Reshaping a minibinder around a target phenylalanine

A phenylalanine stands out at this binding site, an aromatic ring on a helix otherwise rich in charged side chains. It belongs to the regulator of nucleoside diphosphate kinase from Sphaerotilaceae, here paired with a helical minibinder of 72 residues. All structures and effects described below come from computation, and none has been confirmed by experiment.

Target sequence: MEVLAQERLLTGLDHARLSSLLFKPRFAASLPAGLAETARELLDFARVVDATQVDPDIVTMRSRVIVERPGIGEINLCLVYPSEADPDSGCISVLTPLGLSLLGARVGQVITWTGPDQREHSAKVLRMVYQPESAGDYAV

Starting binder: PPLSVPPDEVLERMARAVAEGEEPPRKALRDMAYVFVKTGRSDYRARVIRIYKQMSKKDKKEFRALIREVSQ

Predicted structure:
């Protein structure tokens, strides 16, 4: 339910790709308990926008952003599909609690998620380093 | 949008049904989905989500299916 706290803006492509992935029953079953349902709620309630008109400060798939975590500092993250996850390069899967909190968020927004320790964590989205749509990278 | 009543009335009827513990009719769920999808207004979105959070698990799943249907 926390994923519904703020309106999420997703491009049509990101919405369609993530919906398609979650429709695959073997893949959805492979996710941690409750995560697929949380992702489906996010998608069902998201506002879908045209990729050519998405605001440049909205976090889209494959965007790279700087977030600030209290007590830790600034962290460079890239939001990717699960097969592309690479923690050493800061590429986090969208199908994680952090990833779902980041998708469709706006620069300046505080995002929250439940960590593996079952505690709530937060970060502020400080700035956009790279958004594919604002760079004209619409190809997939 | 082809609503038979204004969006405010749709949401008031749904809020009342849920608050009173009544099972909302399918038409009421569909009309609320129309308000959410077709109006695009943030104030209606907030009201829809408040009602949704109070709904049963069964009605939540049905409502989300109706959102997807209306979005087509």
């Amino acid at each position: 339910m926390e994923v519904l706290a703020q309106e999420r803006l997703l491009t049509g492509l990101d919405h369609a790709r993530l919906s398609s992935l979650l429709f695959k029953p073997r893949f959805a079953a492979s996710l941690p308990a409750g995560l697929a349902e949380t992702a489906r709620e996010l998608l069902d309630f998201a506002r879908v926008v045209d990729a050519t008109q998405v605001d440049p400060d909205i976090v889209t798939m494959r965007s790279r952003v700087i977030v600030e975590r209290p007590g830790i500092g600034e962290i460079n993250l890239c939001l990717v599909y699960p097969s592309e996850a690479d923690p050493d390069s800061g590429c986090i899967s969208v199908l994680t609690p952090l990833g779902l909190s980041l998708l469709g968020a706006r620069v300046g927004q505080v995002i929250t998620w439940t960590g593996p320790d079952q505690r709530e964590h937060s970060a502020k989205v400080l700035r956009m380093v790279y958004q594919p749509e604002s760079a004209g990278d619409y190809a997939v | 949008p082809p609503l038979s009543v204004p969006p405010d009335e749709v949401l008031e009827r749904m809020a009342r049904a849920v608050a009173e513990g009544e099972e909302p009719p399918r038409k009421a769920l569909r009309d609320m989905a129309y308000v959410f999808v077709k109006t695009g207004r943030s104030d209606y979105r907030a009201r829809v989500i408040r009602i949704y959070k109070q709904m049963s698990k069964k009605d939540k799943k049905e409502f989300r299916a109706l959102i997807r249907e209306v979005s087509q």

The ring is target Phe45, and binder Phe36, Ile49, Tyr52, Phe63, Arg64 and Ile67 gather around it. Target Glu37, Glu41 and Asp44 lie along the same helix, with Leu4 and Glu7 on a nearby loop and Arg47 on a strand. Each candidate makes one or more swaps in the binder and is compared with the best design so far.

The first candidate is Arg64Asn, in the binder's fourth helix. Arg64 forms salt bridges with target Glu37 and Asp44 and lies against Glu41 and Phe45. The predicted effect is strongly negative, and the binder can no longer be placed with confidence. Asparagine is short and neutral, so it probably cannot reach or compensate these clustered acids.

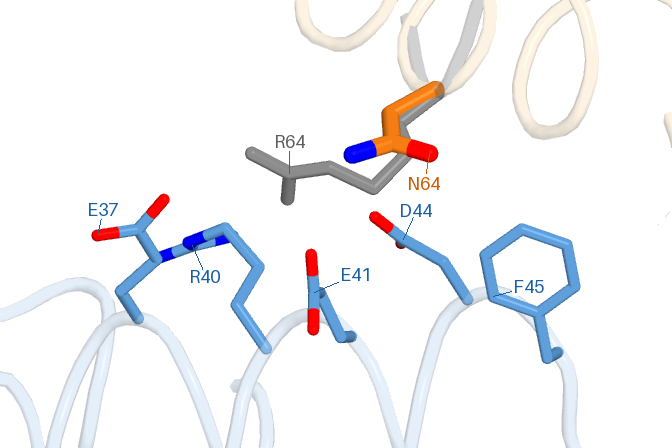
Arg64Asn near target Glu37, Glu41, Asp44 and Phe45, with the old side chain in gray, the new one in orange and target residues in blue. Throughout, dashed lines are the polar contacts of just the one model drawn; the text counts only contacts that most of the models share.

The next candidate combines Tyr52Pro with Arg64Glu. Tyr52, in the third helix, rests on target Leu4 and Phe45 and hydrogen-bonds to Glu41, while Arg64 pairs with Glu37 and Asp44. Predicted binding is greatly reduced, with no reliable arrangement of the chains. Proline may disrupt the helix and glutamate may repel the target's acids, but their effects cannot be separated.

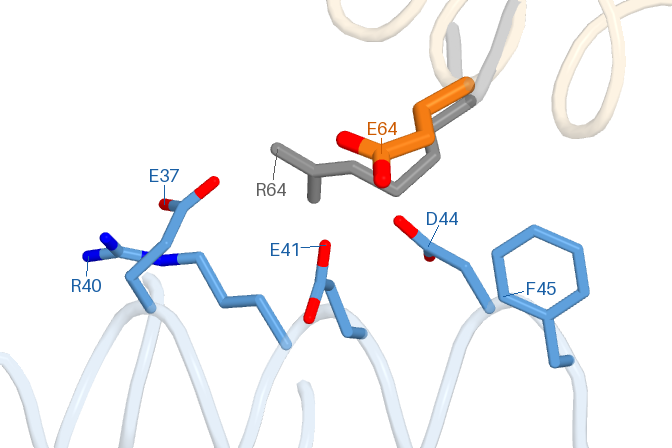
Arg64Glu, overlaid on the earlier design's pose, near target Glu37, Glu41, Asp44 and Phe45.

Asp8Glu and Ile67Leu come next. Asp8, in the first helix, has no lasting contact with the target, and Ile67, in the fourth, touches Phe45. The pair is predicted to be helpful, and both swaps are carried forward. Glu8 stays clear of the target, whereas Leu67 touches Asp44 as well as Phe45. Elsewhere, binder Ser42 gains a hydrogen bond to target Glu7, and binder Arg45 settles against target Arg47 despite their like charges. Leucine branches farther from the backbone than isoleucine and may fit better here, though neither swap is tested alone.

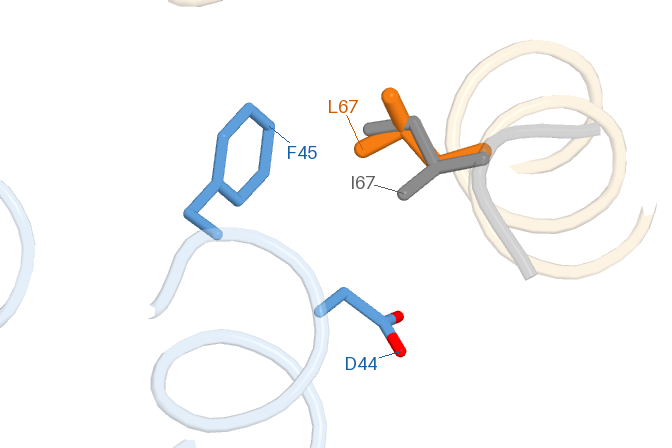
Ile67Leu beside target Asp44 and Phe45.

Arg45His alters the binder's third helix. At this stage Arg45 makes a salt bridge with target Glu7, hydrogen-bonds to the backbone of Phe45 and Ala46, and leans on Arg47. The swap is predicted to be very harmful. Histidine merely touches Glu7, and binder Ser42 loses its bond to that residue. A short, mostly neutral ring seems unable to serve both an acid and the target backbone.

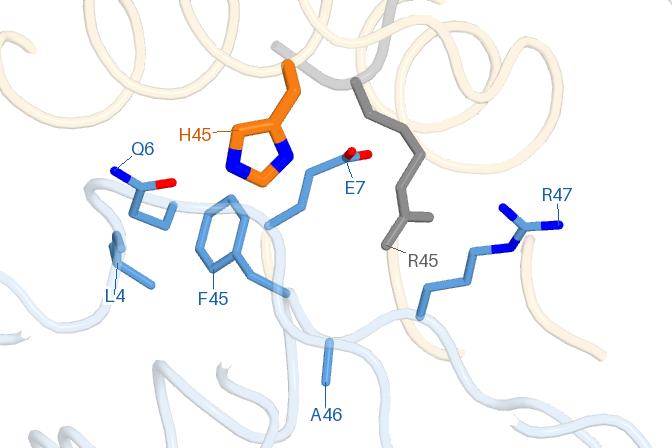
Arg45His with target Glu7, Phe45, Ala46 and Arg47.

Arg64Tyr puts an aromatic ring in place of the arginine that bridges to target Glu37 and Asp44. The predicted effect is sharply negative, leaving the binder's position uncertain. Tyrosine offers bulk and a hydroxyl but no positive charge, which suggests that size alone does not satisfy this patch.

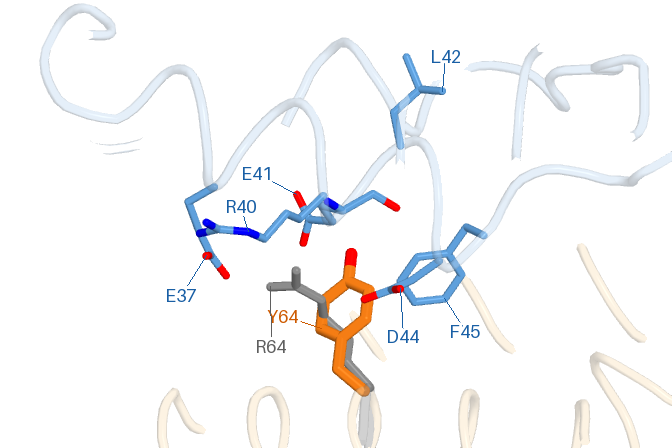
Arg64Tyr, superimposed on the earlier design's pose, near target Glu37, Glu41, Asp44 and Phe45.

Another candidate joins Arg64Gln with Arg68Lys. Both arginines sit in the fourth helix and form salt bridges with target Asp44, and Arg64 also pairs with Glu37. Predicted binding is much reduced, and no dependable pose emerges. Lysine keeps its charge while glutamine has none, so suspicion falls on position 64, although this pair alone cannot settle the matter.

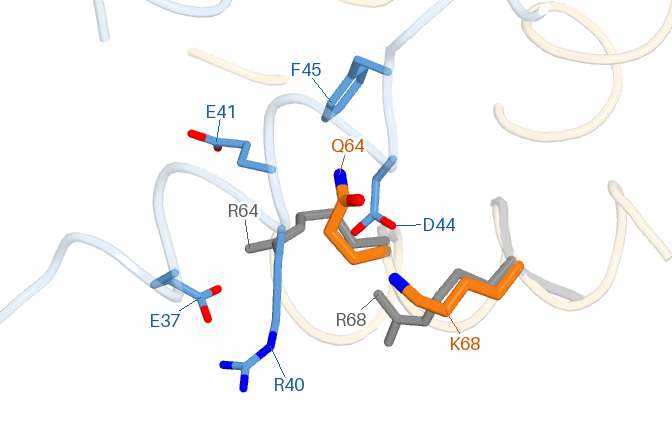
Arg64Gln and Arg68Lys, placed on the earlier design's pose, near target Glu37, Glu41, Asp44 and Phe45.

Ile49Arg changes a hydrophobic residue of the third helix that rests against target Leu4 and Phe45. Predicted binding is improved, and this becomes the best design so far. Arg49 keeps those contacts, adds a salt bridge with Glu7 and hydrogen-bonds to the backbone of Leu4. Its carbon chain probably stands in for isoleucine while its charged tip reaches the loop. A position that looks hydrophobic can suit arginine when polar partners lie just beyond it.

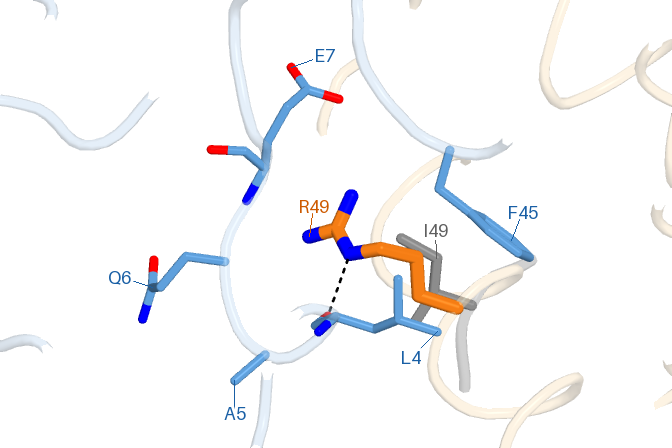
Ile49Arg with target Leu4, Ala5, Gln6, Glu7 and Phe45.

The following candidate is Arg45Asn. Binder Arg45 now pairs with target Glu7, bonds to the backbone of Phe45 and lies along Arg47. The predicted effect is heavily negative. Asparagine only grazes target Arg47, binder Gly40 and Ser42 lose their hydrogen bonds to that residue, and binder Arg49 loses its salt bridge with Glu7. These wider losses suggest that Arg45 holds this whole edge of the interface in position.

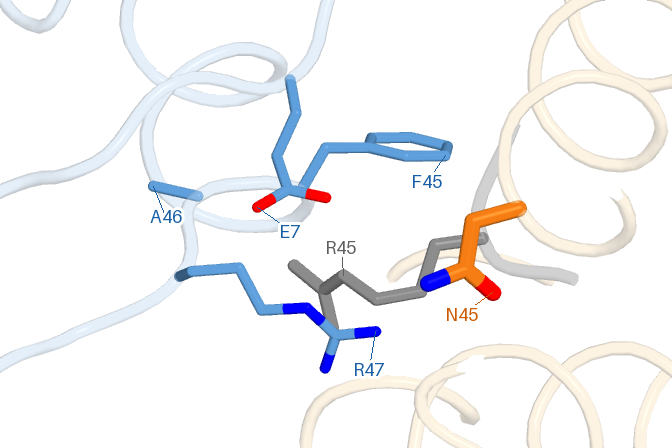
Arg45Asn near target Glu7, Phe45, Ala46 and Arg47.

Glu62Arg reverses a charge in the fourth helix, at a residue with no persistent target contact. Predicted binding is essentially unchanged, and the swap is not kept. Arg62 finds no partner either, so extra positive charge apparently brings little unless it sits within reach of the target's acids.

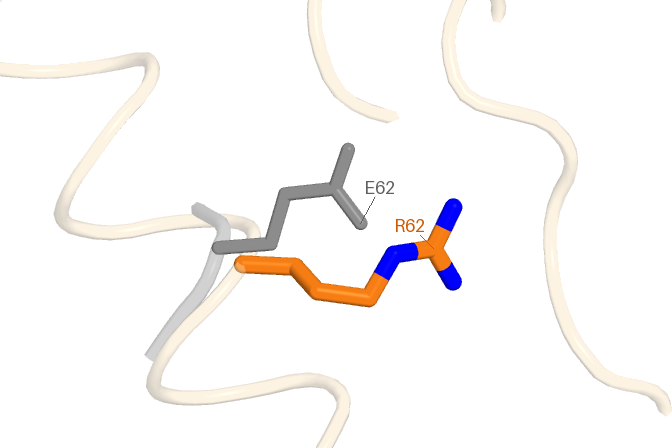
Glu62Arg, with no target residue near enough to show.

Arg49Trp replaces the arginine that touches target Leu4 and Phe45, bonds to the Leu4 backbone and pairs with Glu7. It is predicted to be harmful. Tryptophan spreads over target Leu4, Ala5, Gln6, Glu41 and Phe45, but the salt bridge and backbone bond disappear, and binder Tyr52 loses touch with Leu4. Broader packing does not seem to repay the lost polar contacts.

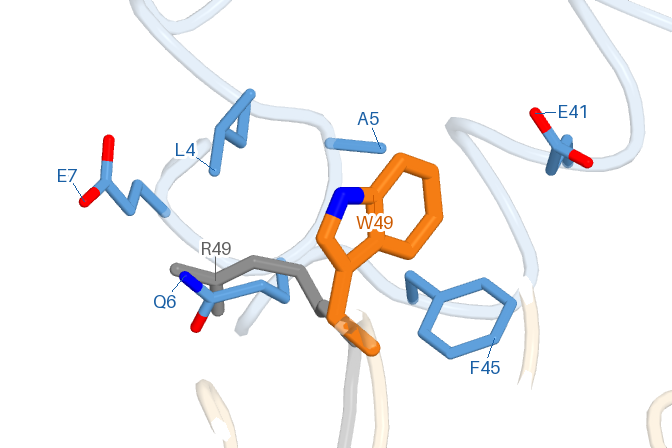
Arg49Trp among target Leu4, Ala5, Gln6, Glu7, Glu41 and Phe45.

Ala19Ser and Glu22Leu change the binder's first helix and the loop after it, where neither residue steadily meets the target. Together they are predicted to be harmless but offer no clear gain, and neither is retained. The new side chains also stay away from the target, which likely explains the indifference.

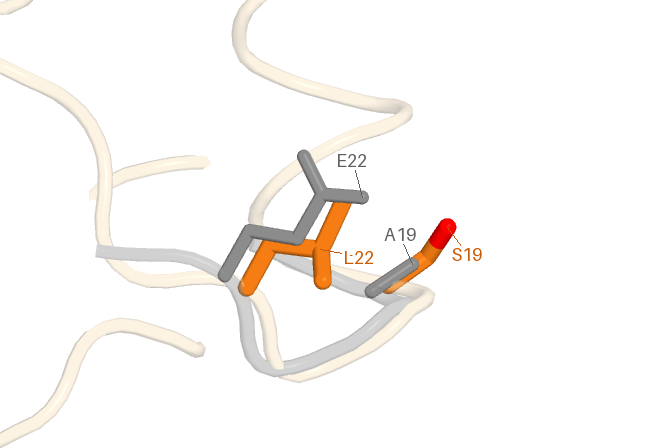
Ala19Ser and Glu22Leu, with no target residue close enough to draw.

Arg68Lys now appears alone, replacing an arginine that lies against target Asp44 and forms a salt bridge with it. The predicted effect is about neutral, and Arg68 stays. Lysine preserves the salt bridge, so either positive side chain seems adequate. This supports the inference that Arg64Gln caused the loss in the earlier pair.

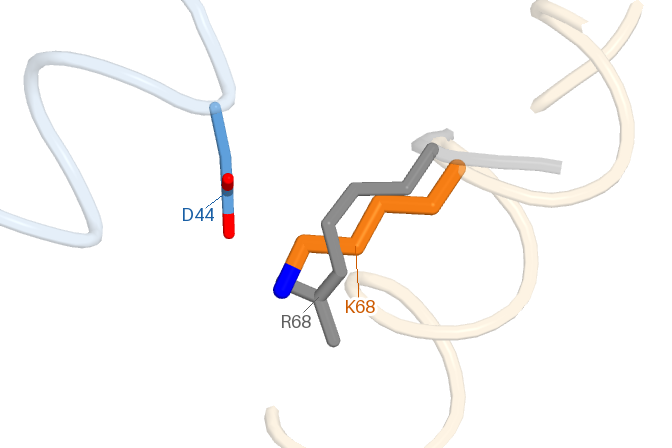
Arg68Lys beside target Asp44.

Val48Glu is then tried with Arg64Tyr. Val48, in the third helix, only brushes target Phe45, while Arg64 bridges to Glu37 and Asp44. The combination is predicted to be severely harmful, and the chains have no trustworthy placement. Arg64Tyr behaved similarly on its own, so little can be learned about Glu48.

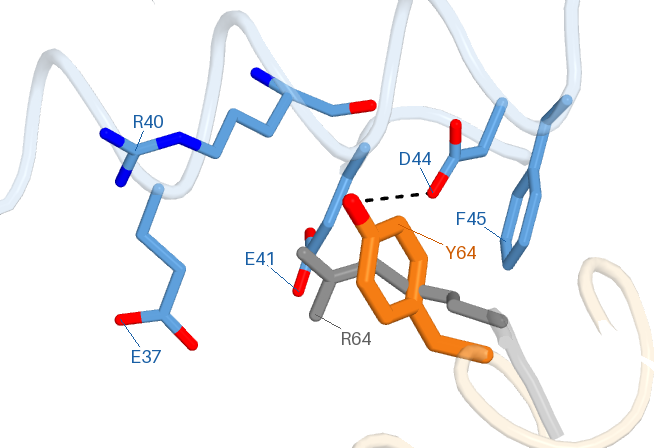
Arg64Tyr near target Glu37, Glu41, Asp44 and Phe45.

Arg49Pro exchanges the side chain linking target Leu4, Glu7 and Phe45 for a small, rigid ring. Predicted binding is drastically reduced. Proline touches only Phe45, and binder Gly40 and Ser42 lose their bonds to target Arg47. Besides falling short of the loop, proline may distort the third helix, since it lacks the backbone hydrogen that helical bonding uses.

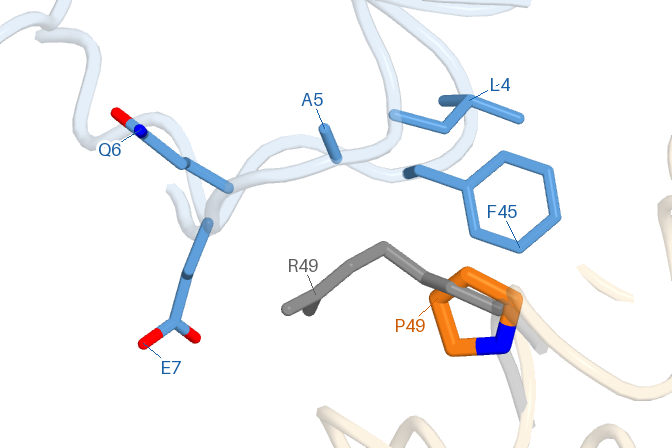
Arg49Pro with target Leu4, Ala5, Gln6, Glu7 and Phe45.

Arg49Phe tries a plain aromatic ring where arginine holds target Glu7 and the Leu4 backbone and touches Phe45. The predicted effect is strongly negative. Phe49 retains only the contact with target Phe45, and binder Tyr52 again parts from Leu4. As with tryptophan, a rigid ring may crowd the loop without pairing with its acid, which could explain why simply being hydrophobic, like the original isoleucine, is not enough.

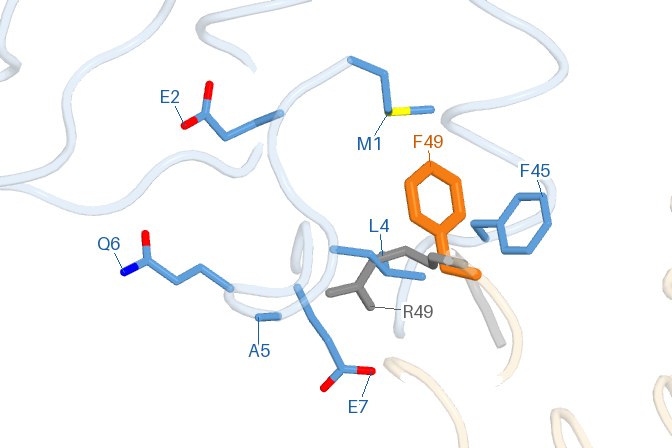
Arg49Phe near target Leu4, Ala5, Gln6, Glu7 and Phe45.

Arg45Gln is combined with Phe63Val. Binder Arg45 engages target Glu7, Arg47 and the Phe45 backbone, while Phe63, in the fourth helix, meets Phe45. Predicted binding is far weaker. Gln45 scarcely reaches Glu7, and Val63 has no steady target contact. Binder Gly40 and Ser42 lose their bonds to target Arg47, and binder Arg49 its bridge to Glu7, although Arg64 gains one with Glu41. The losses resemble those of Arg45Asn, but the smaller side chain at 63 may also contribute.

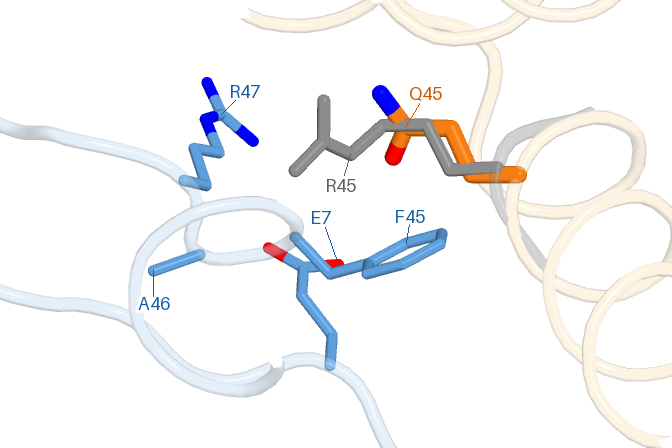
Arg45Gln near target Glu7, Phe45, Ala46 and Arg47.

The best design overall carries Asp8Glu, Ile49Arg and Ile67Leu. Its predicted binding is greatly improved over the start, and its interface is modelled with confidence.

Final binder: PPLSVPPEEVLERMARAVAEGEEPPRKALRDMAYVFVKTGRSDYRARVRRIYKQMSKKDKKEFRALLREVSQ

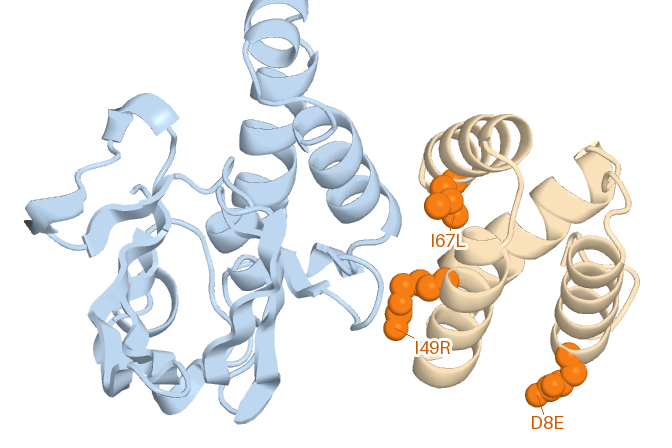
The final complex, with the target in pale blue, the binder in pale orange and the side chains that differ from the start as orange spheres.

The predictions favor a binder that surrounds target Phe45 with hydrophobic side chains and meets the neighboring acids with long, positive ones. Binder Phe36, Tyr52, Phe63 and Leu67 supply the packing, though their individual contributions are not isolated. Arginine is favored at binder position 64 for target Glu37 and Asp44, and at 45 and 49 for Glu7 and the nearby target backbone. Position 68 accepts arginine or lysine opposite Asp44, while binder Gly40 and Ser42 add hydrogen bonds to target Arg47.

The same predictions argue against neutral or acidic replacements at 64, shorter polar side chains at 45, and aromatic rings or proline at 49. The swaps tried at 19, 22 and 62, away from the interface, make little predicted difference.